A binder for this site has to cover exposed hydrophobic side chains on a β-sheet while accommodating the charged residues around them, mostly arginines and lysines. The target is a putative transposase helix-turn-helix domain-containing protein from Candidatus Marsarchaeota, and the sequence shown may be one domain of it.

Target sequence: MRVRAYRFRAYCSNTTARVLETQLEAACKLYNTLLHAEQEEYEENKHTMNKTELRQLALDLRKQNPEFQVLHSQVAQQVADRFYQARQRFFEGLANKPKKKKPHKFLSLVYPQSGWRLSDTREVGLGKNKKKKARLYLSKIGFFTLVIHRVFPESQVSQVCVKLDPSGRIHVIFLVEEAETLGQSSEEPKKAVGVDLGITRLATLSFGWALLGKP

The starting design is an acidic, 64-residue minibinder that meets the site with two helices and the loop between them.

Starting sequence: SRDRFPDTPEGRRERRRFERELRDALGAEIADLDDNMPDDVEDDDGDELERRLNEFIDDFLARH

Predicted structure:
């Protein structure tokens, strides 16, 4: 199994940048809402919510509140995963108890499986001005132009993160997963799904259907 | 540690679970970077981010 992260500079319109900032604000508020709800559940019922329960709560909050509906559903679930992991580090003695996030300390969104479409890398310009660029679409945010400064396995991207740094630069991180000796099937399905509009990714997200199969 | 996931139904299920756990852990590592924002490194913020994420991935893979 080979796994690598690849980071590229990203550029977008001012309108898309404002949408990204609105998404980061919504994600921060969702995180803080989950923190509060988990604290209340423990105080009232002495029950510590597991990862599945926190993910479902994030989806329920998204369904009930228009301010969270701006987020892709998988992004909202990933916000629950951030809280879960912070709490688990606290239980393990590796971190302090999770605290409310400050608005400017939530600087990334993660699309853990689907919700993006990546174009092929193309050369733009002539001679010494040649640059390699790709177009990335992030559902509910918009389009980004990526400066591709190196070759990477474009058909094997399994997760996308968009991150805003404090200087206002935007970075996109691709998680690339490749099965080295057994995995011709993952190459072909990933590439086909990469041009598919994400409906197949949503079917993959139905891991929760197995959990819903409980009585 | 030489062959993590045999090509059996159980091995394929465990591989998918491991991949999901890695994706979840990487998301949490990104959150740690948000909380512990490095100083402004004007020339190289993205390269250090990538290096740290790949270090995390390597450490995760080495432990499993």
């Amino acid at each position: 199994m080979r796994v690598r992260a690849y980071r590229f500079r990203a550029y977008c319109s001012n309108t898309t940048a404002r949408v990204l900032e609105t998404q980061l604000e919504a994600a921060c508020k969702l995180y803080n809402t989950l923190l509060h709800a988990e604290q209340e559940e423990y105080e009232e019922n002495k029950h510590t919510m597991n990862k599945t329960e926190l993910r479902q709560l994030a989806l329920d909050l998204r369904k009930q509140n228009p301010e969270f509906q701006v987020l892709h559903s998988q992004v909202a679930q990933q916000v629950a995963d951030r809280f879960y992991q912070a709490r688990q580090r606290f239980f393990e003695g590796l971190a302090n108890k999770p605290k409310k996030k400050k608005p400017h300390k939530f600087l990334s969104l993660v699309y853990p499986q689907s919700g993006w479409r990546l174009s092929d890398t193309r050369e733009v310009g002539l001679g010494k001005n040649k640059k390699k660029k790709a177009r990335l679409y992030l559902s509910k945010i918009g389009f980004f132009t990526l400066v591709i400064h190196r070759v990477f396995p474009e058909s094997q991207v399994s997760q996308v993160c968009v991150k805003l740094d404090p200087s206002g630069r935007i970075h996109v991180i691709f998680l690339v997963e490749e099965a080295e000796t057994l995995g011709q099937s993952s190459e072909e399905p990933k590439k086909a799904v990469g041009v598919d509009l994400g409906i197949t990714r949503l079917a993959t997200l139905s891991f929760g259907w197995a959990l819903l199969g409980k009585p | 540690s030489r062959d993590r996931f045999p090509d059996t139904p159980e091995g394929r299920r465990e591989r998918r679970r491991f991949e999901r756990e890695l994706r979840d852990a990487l998301g949490a590592e990104i959150a740690d970077l948000d909380d512990n924002m490095p100083d402004d490194v004007e020339d190289d913020d993205g390269d250090e981010l990538e290096r740290r994420l790949n270090e995390f991935i390597d450490d995760f893979l080495a432990r499993h």

All structures here are predictions, and effects on binding are inferred from how their interfaces score rather than from measurement. Substitutions are always in the binder, and each mutant is compared with its parent, the best design so far.

## Positions 28, 50 and 58

What follows from combining A to I at position 28, in helix 1, with E to M at position 50 and D to I at position 58, in helix 2?

The mutant is predicted to bind far worse and cannot be placed reliably on the target. In the parent, E50 hydrogen-bonds to the backbone of target R7 and pairs with target R150, roles that a methionine side chain cannot fill. That loss is a plausible cause, though the added bulk at position 28, against target Q85, may also matter.

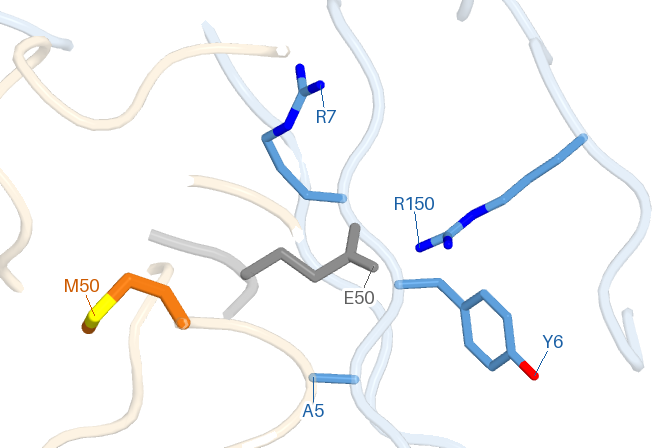
E to M at position 50, overlaid on the parent's pose, with the old side chain gray, the new one orange and target A5, Y6, R7 and R150 blue. Dashes in these pictures mark polar contacts in a single prediction; some don't hold up in repeat predictions, and the text doesn't count them.

## Positions 26, 47 and 54

How does the binder fare with L to N at position 26, D to Y at position 47 and N to W at position 54?

It is far inferior by the score, with no dependable binding mode. The substitutions replace helix 1's L26, which rests on target L175; the loop's D47, which pairs with target R7; and helix 2's N54, which hydrogen-bonds to target R4 and the A5 backbone. Their effects cannot be separated.

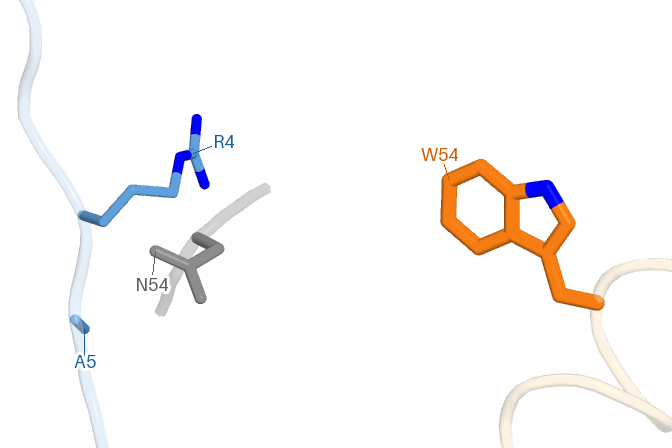
N to W at position 54, overlaid on the parent's pose beside target R4 and A5.

## Positions 24, 31 and 57

What about D to R at position 24, A to K at position 31 and I to L at position 57?

Predicted binding is much worse, and the placement is uncertain. In the parent's first helix, D24 pairs with target K51 and A31 lies against target R82, so both new positive charges could be repelled. Leucine may also fit differently where I57, in helix 2, meets target V3 and R4.

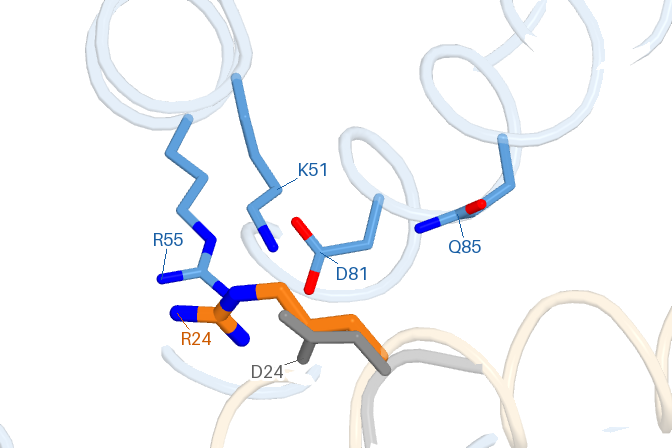
D to R at position 24, overlaid on the parent's pose near target K51, R55, D81 and Q85.

## Position 61

Does L to M at position 61, late in helix 2, matter?

The score is essentially unchanged, so the parent stays. L61 only grazes target M1 and V3, whereas methionine settles against V3. As the binder shifts, its I57 gains contact with target A5 and its E19 leaves target M1, apparently an even trade.

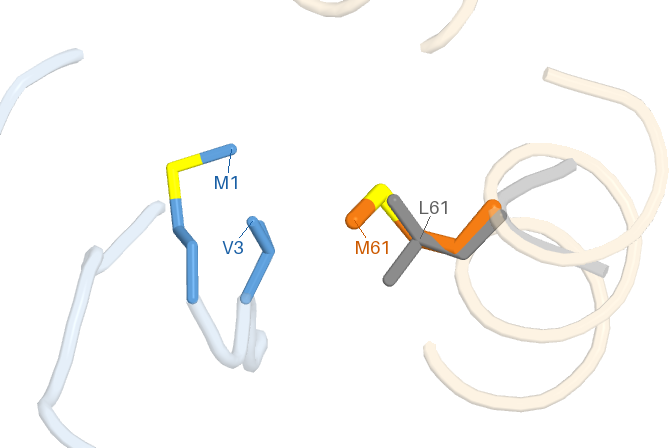
L to M at position 61, with target M1 and V3.

## Positions 31, 47 and 53

What comes of A to N at position 31, D to W at position 47 and L to I at position 53?

This mutant is predicted to bind worse. In a shifted pose, N31 adds hydrogen bonds to target Q78, R82 and S108, and I53, in helix 2, reaches target A5 as well as I173. However, W47 merely lies against target R7, where aspartate forms a salt bridge, and binder D34 loses its packing against target L107. These losses may outweigh the gains, but no single substitution can be blamed.

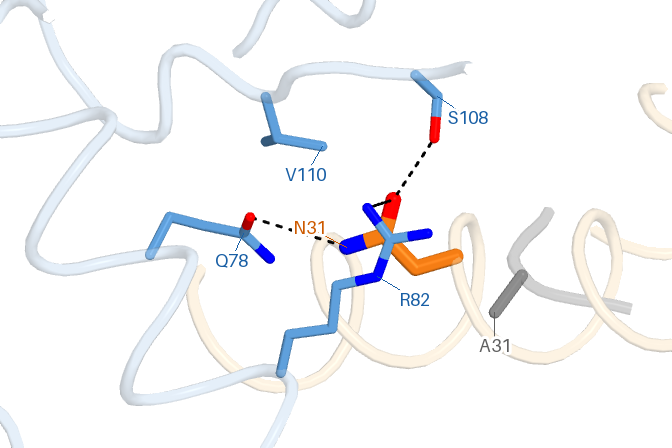
A to N at position 31, with target Q78, R82, S108 and V110.

## Position 57

What is the effect of I to P at position 57, within helix 2?

By the score the mutant is far inferior, and no reliable complex emerges. I57 covers target V3 and R4. Proline has less reach and lacks the backbone NH that a helix needs, so it probably disturbs both the contact and the helix supporting it.

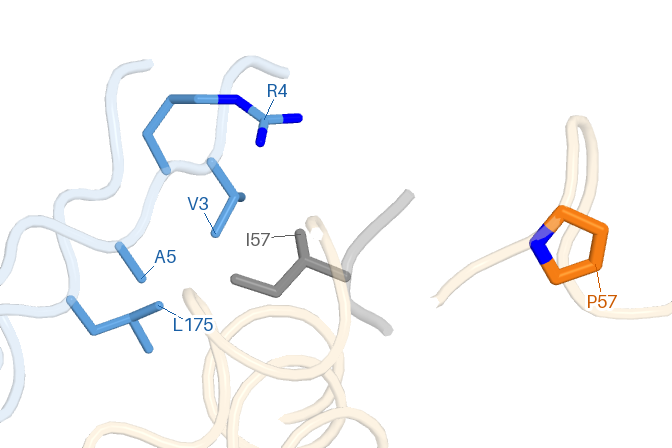
I to P at position 57, overlaid on the parent's pose by target V3, R4, A5 and L175.

## Positions 19, 28 and 50

How do E to D at position 19, A to V at position 28 and E to V at position 50 act together?

The combination is predicted to bind far worse, without a trustworthy pose. D19 retains the negative charge that the parent holds near target E177, V28 puts a β-branched residue in the helix facing target Q85, and V50 cannot make glutamate's polar contacts with target R7 and R150. As in the first mutant, positions 28 and 50 change together, leaving both suspect.

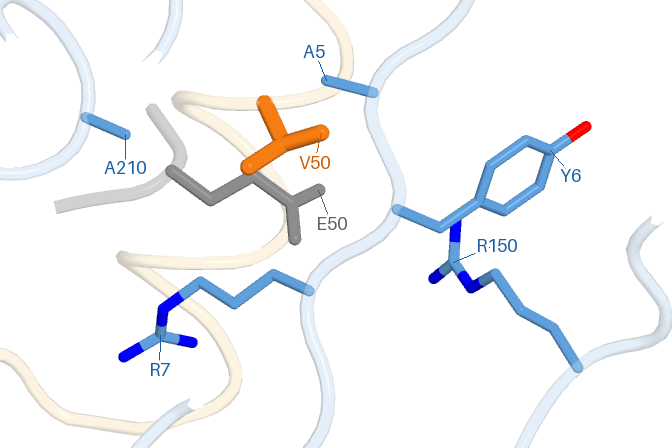
E to V at position 50, with target A5, Y6, R7 and R150.

## Position 19

What does E to L at position 19, in helix 1, do?

It makes the design superior by the score, and L19 is carried forward. Glutamate touches target M1 but sits close to the like charge of target E177. Leucine lies against both, which suggests that it relieves repulsion while preserving packing. The pose also shifts, bringing binder F5 onto target M1 and binder R23 onto target L175.

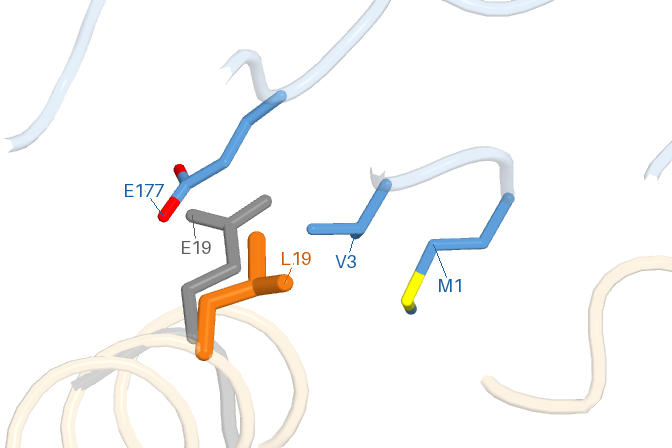
E to L at position 19, with the parent overlaid on the new pose near target M1, V3 and E177.

## Position 38

How does the design respond to P to N at position 38, in the connecting loop?

Predicted binding is about the same, and proline stays. Neither residue makes lasting contact with the target. A salt bridge appears elsewhere, between binder D58 and target R4, without evident benefit.

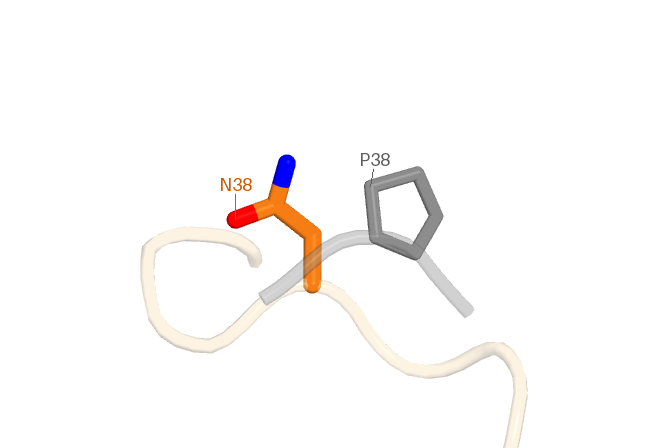
P to N at position 38, with no target residue near enough to draw.

## Position 54

What happens with N to W at position 54 alone?

The mutant scores level with its parent and is not kept. N54 lies against target R4 and A5 and hydrogen-bonds to the A5 backbone, whereas W54 meets target A192 and V193 in a different pose. The tie therefore does not show that tryptophan fits the original site.

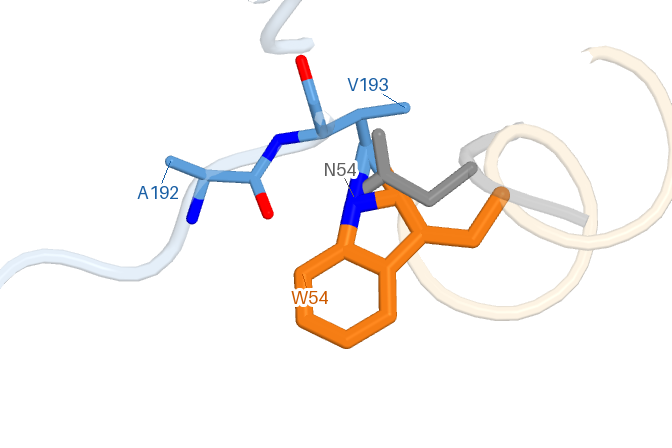
N to W at position 54, with the parent overlaid on the new pose beside target A192 and V193.

## Position 44

Does D to Q at position 44, in the loop, alter predicted binding?

It makes no clear difference, so D44 remains. Glutamine removes a negative charge near target D165 but finds no steady partner. Repulsion may cost little here, since a loop can often move aside.

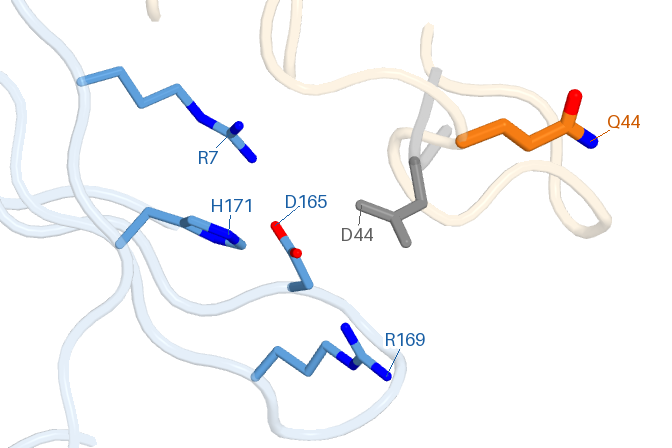
D to Q at position 44, with target R7, D165, R169 and H171.

## Position 27

What results from G to N at position 27, in helix 1?

The mutant is predicted to bind far better and becomes the parent. Glycine scarcely reaches target Q78, V110 and Q159. Asparagine hydrogen-bonds to both glutamines and rests on the valine, apparently filling a gap with an amide that can both donate and accept. The gain comes despite a shift that costs some contacts, including binder D24's salt bridge to target R55.

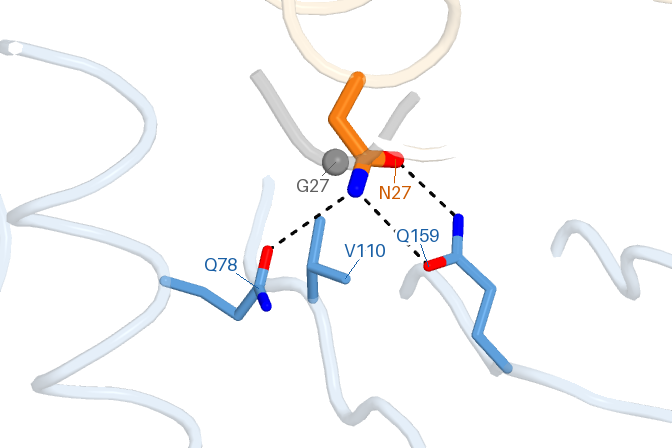
G to N at position 27, with target Q78, V110 and Q159.

## Position 24

How does D to Q at position 24, one helical turn earlier, compare?

It is comparable by the score, and aspartate stays. D24 pairs with target K51 but also lies near target D81, while glutamine only brushes target K51 and Q85. Losing an attraction and a repulsion together may roughly cancel.

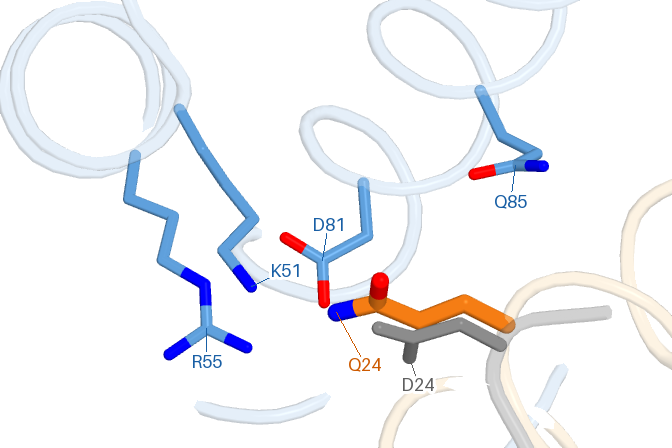
D to Q at position 24, with target K51, R55, D81 and Q85.

## Position 34

What follows from D to L at position 34, near the end of helix 1?

Predicted binding hardly moves, and the parent is retained. D34 forms salt bridges with target R82 and K163 and hydrogen-bonds to target S108. In a shifted pose, leucine instead nestles against target S108, K163 and I173, with its backbone hydrogen-bonded to K163. Packing seems able to stand in for charge pairing here.

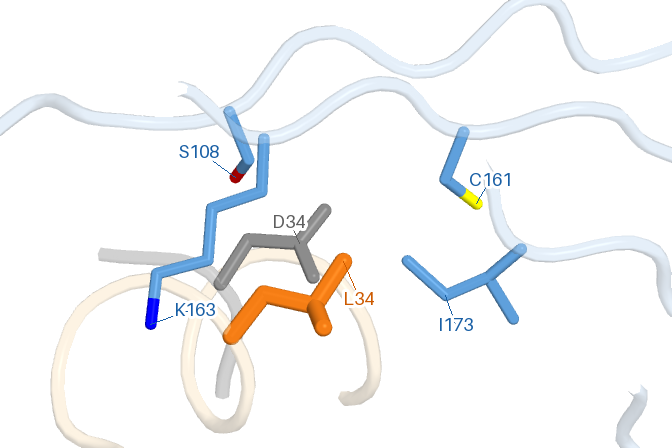
D to L at position 34, with the parent overlaid on the new pose by target S108, C161, K163 and I173.

## Position 27 again

What does N to Y at position 27 bring?

The mutant is far inferior by the score, so N27 stays. Tyrosine still hydrogen-bonds to target Q78 and Q159 and packs more widely, reaching target D81. But the binder shifts, and its A28 loses contact with target Q85. The contacts alone do not explain so large a drop; perhaps the ring is too big for the gap.

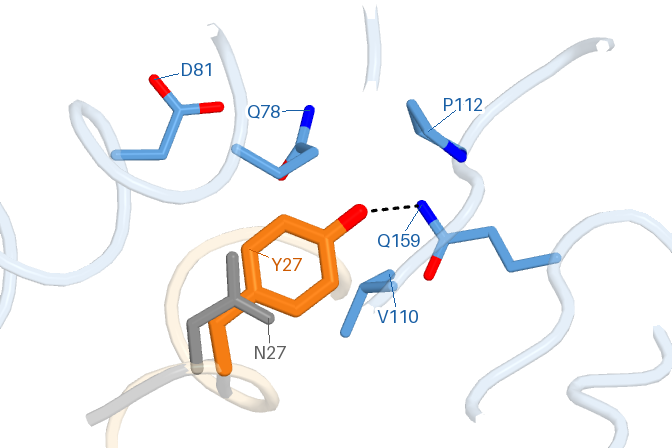
N to Y at position 27, with target Q78, D81, V110, P112 and Q159.

## Positions 41, 43 and 49

What happens when V to P at position 41 and D to E at position 43, in the loop, join L to E at position 49, in helix 2?

The mutant is predicted to bind better, and all three substitutions are kept. Where valine skims target S167, P41 lies along target D165, P166 and S167, and its backbone hydrogen-bonds to target R169. E43 exchanges a salt bridge with R169 for packing and escapes the like charge of D165. E49 forms salt bridges with target R7 and K163, which leucine only touches. Loop fit and charge pairing may both contribute, but neither is isolated.

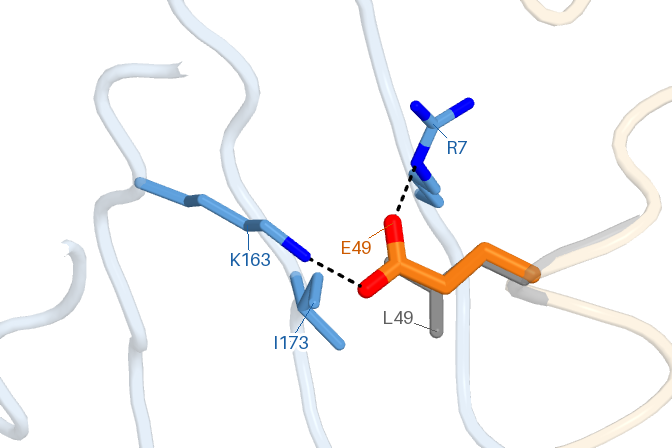
L to E at position 49, with target R7, K163 and I173.

## What the predictions favor

The best design carries L19, N27, P41, E43 and E49. It is predicted to bind far better than the start, through a confidently modelled interface.

Final sequence: SRDRFPDTPEGRRERRRFLRELRDALNAEIADLDDNMPDDPEEDDGDEEERRLNEFIDDFLARH

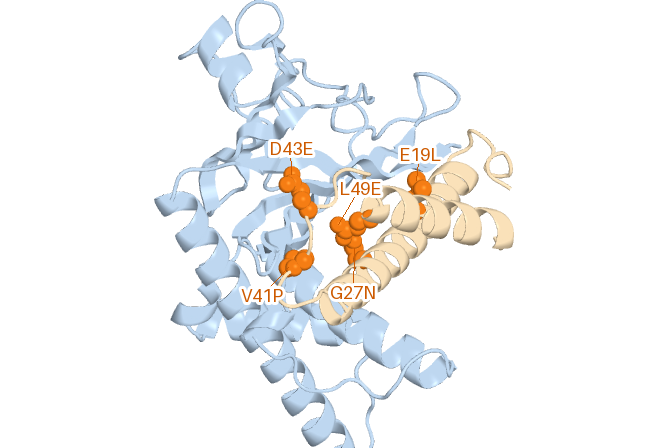
The final complex, with the target pale blue, the binder pale orange and the substituted side chains as orange spheres.

The predictions favor a nonpolar core, with binder L22 and I57 on target V3, L26 on target L175, I30 on target C161 and L53 on target I173. The clearest single gains come from a compact amide at position 27, between target Q78 and Q159, and from leucine in place of an acid at position 19, beside target E177.

Around the core, the favored design sets acidic side chains at positions 47, 49 and 50 against target R7, K163 and R150, and proline at position 41 against the target's turn around P166, although this evidence comes from combined substitutions. Positions 24, 34, 44 and 61 each tolerate an alternative without gain.

The predictions argue against proline at position 57 and a large ring at position 27. More tentatively, they disfavor positive charges facing target K51 and R82, β-branched residues at position 28, and loss of the acids at positions 47 and 50.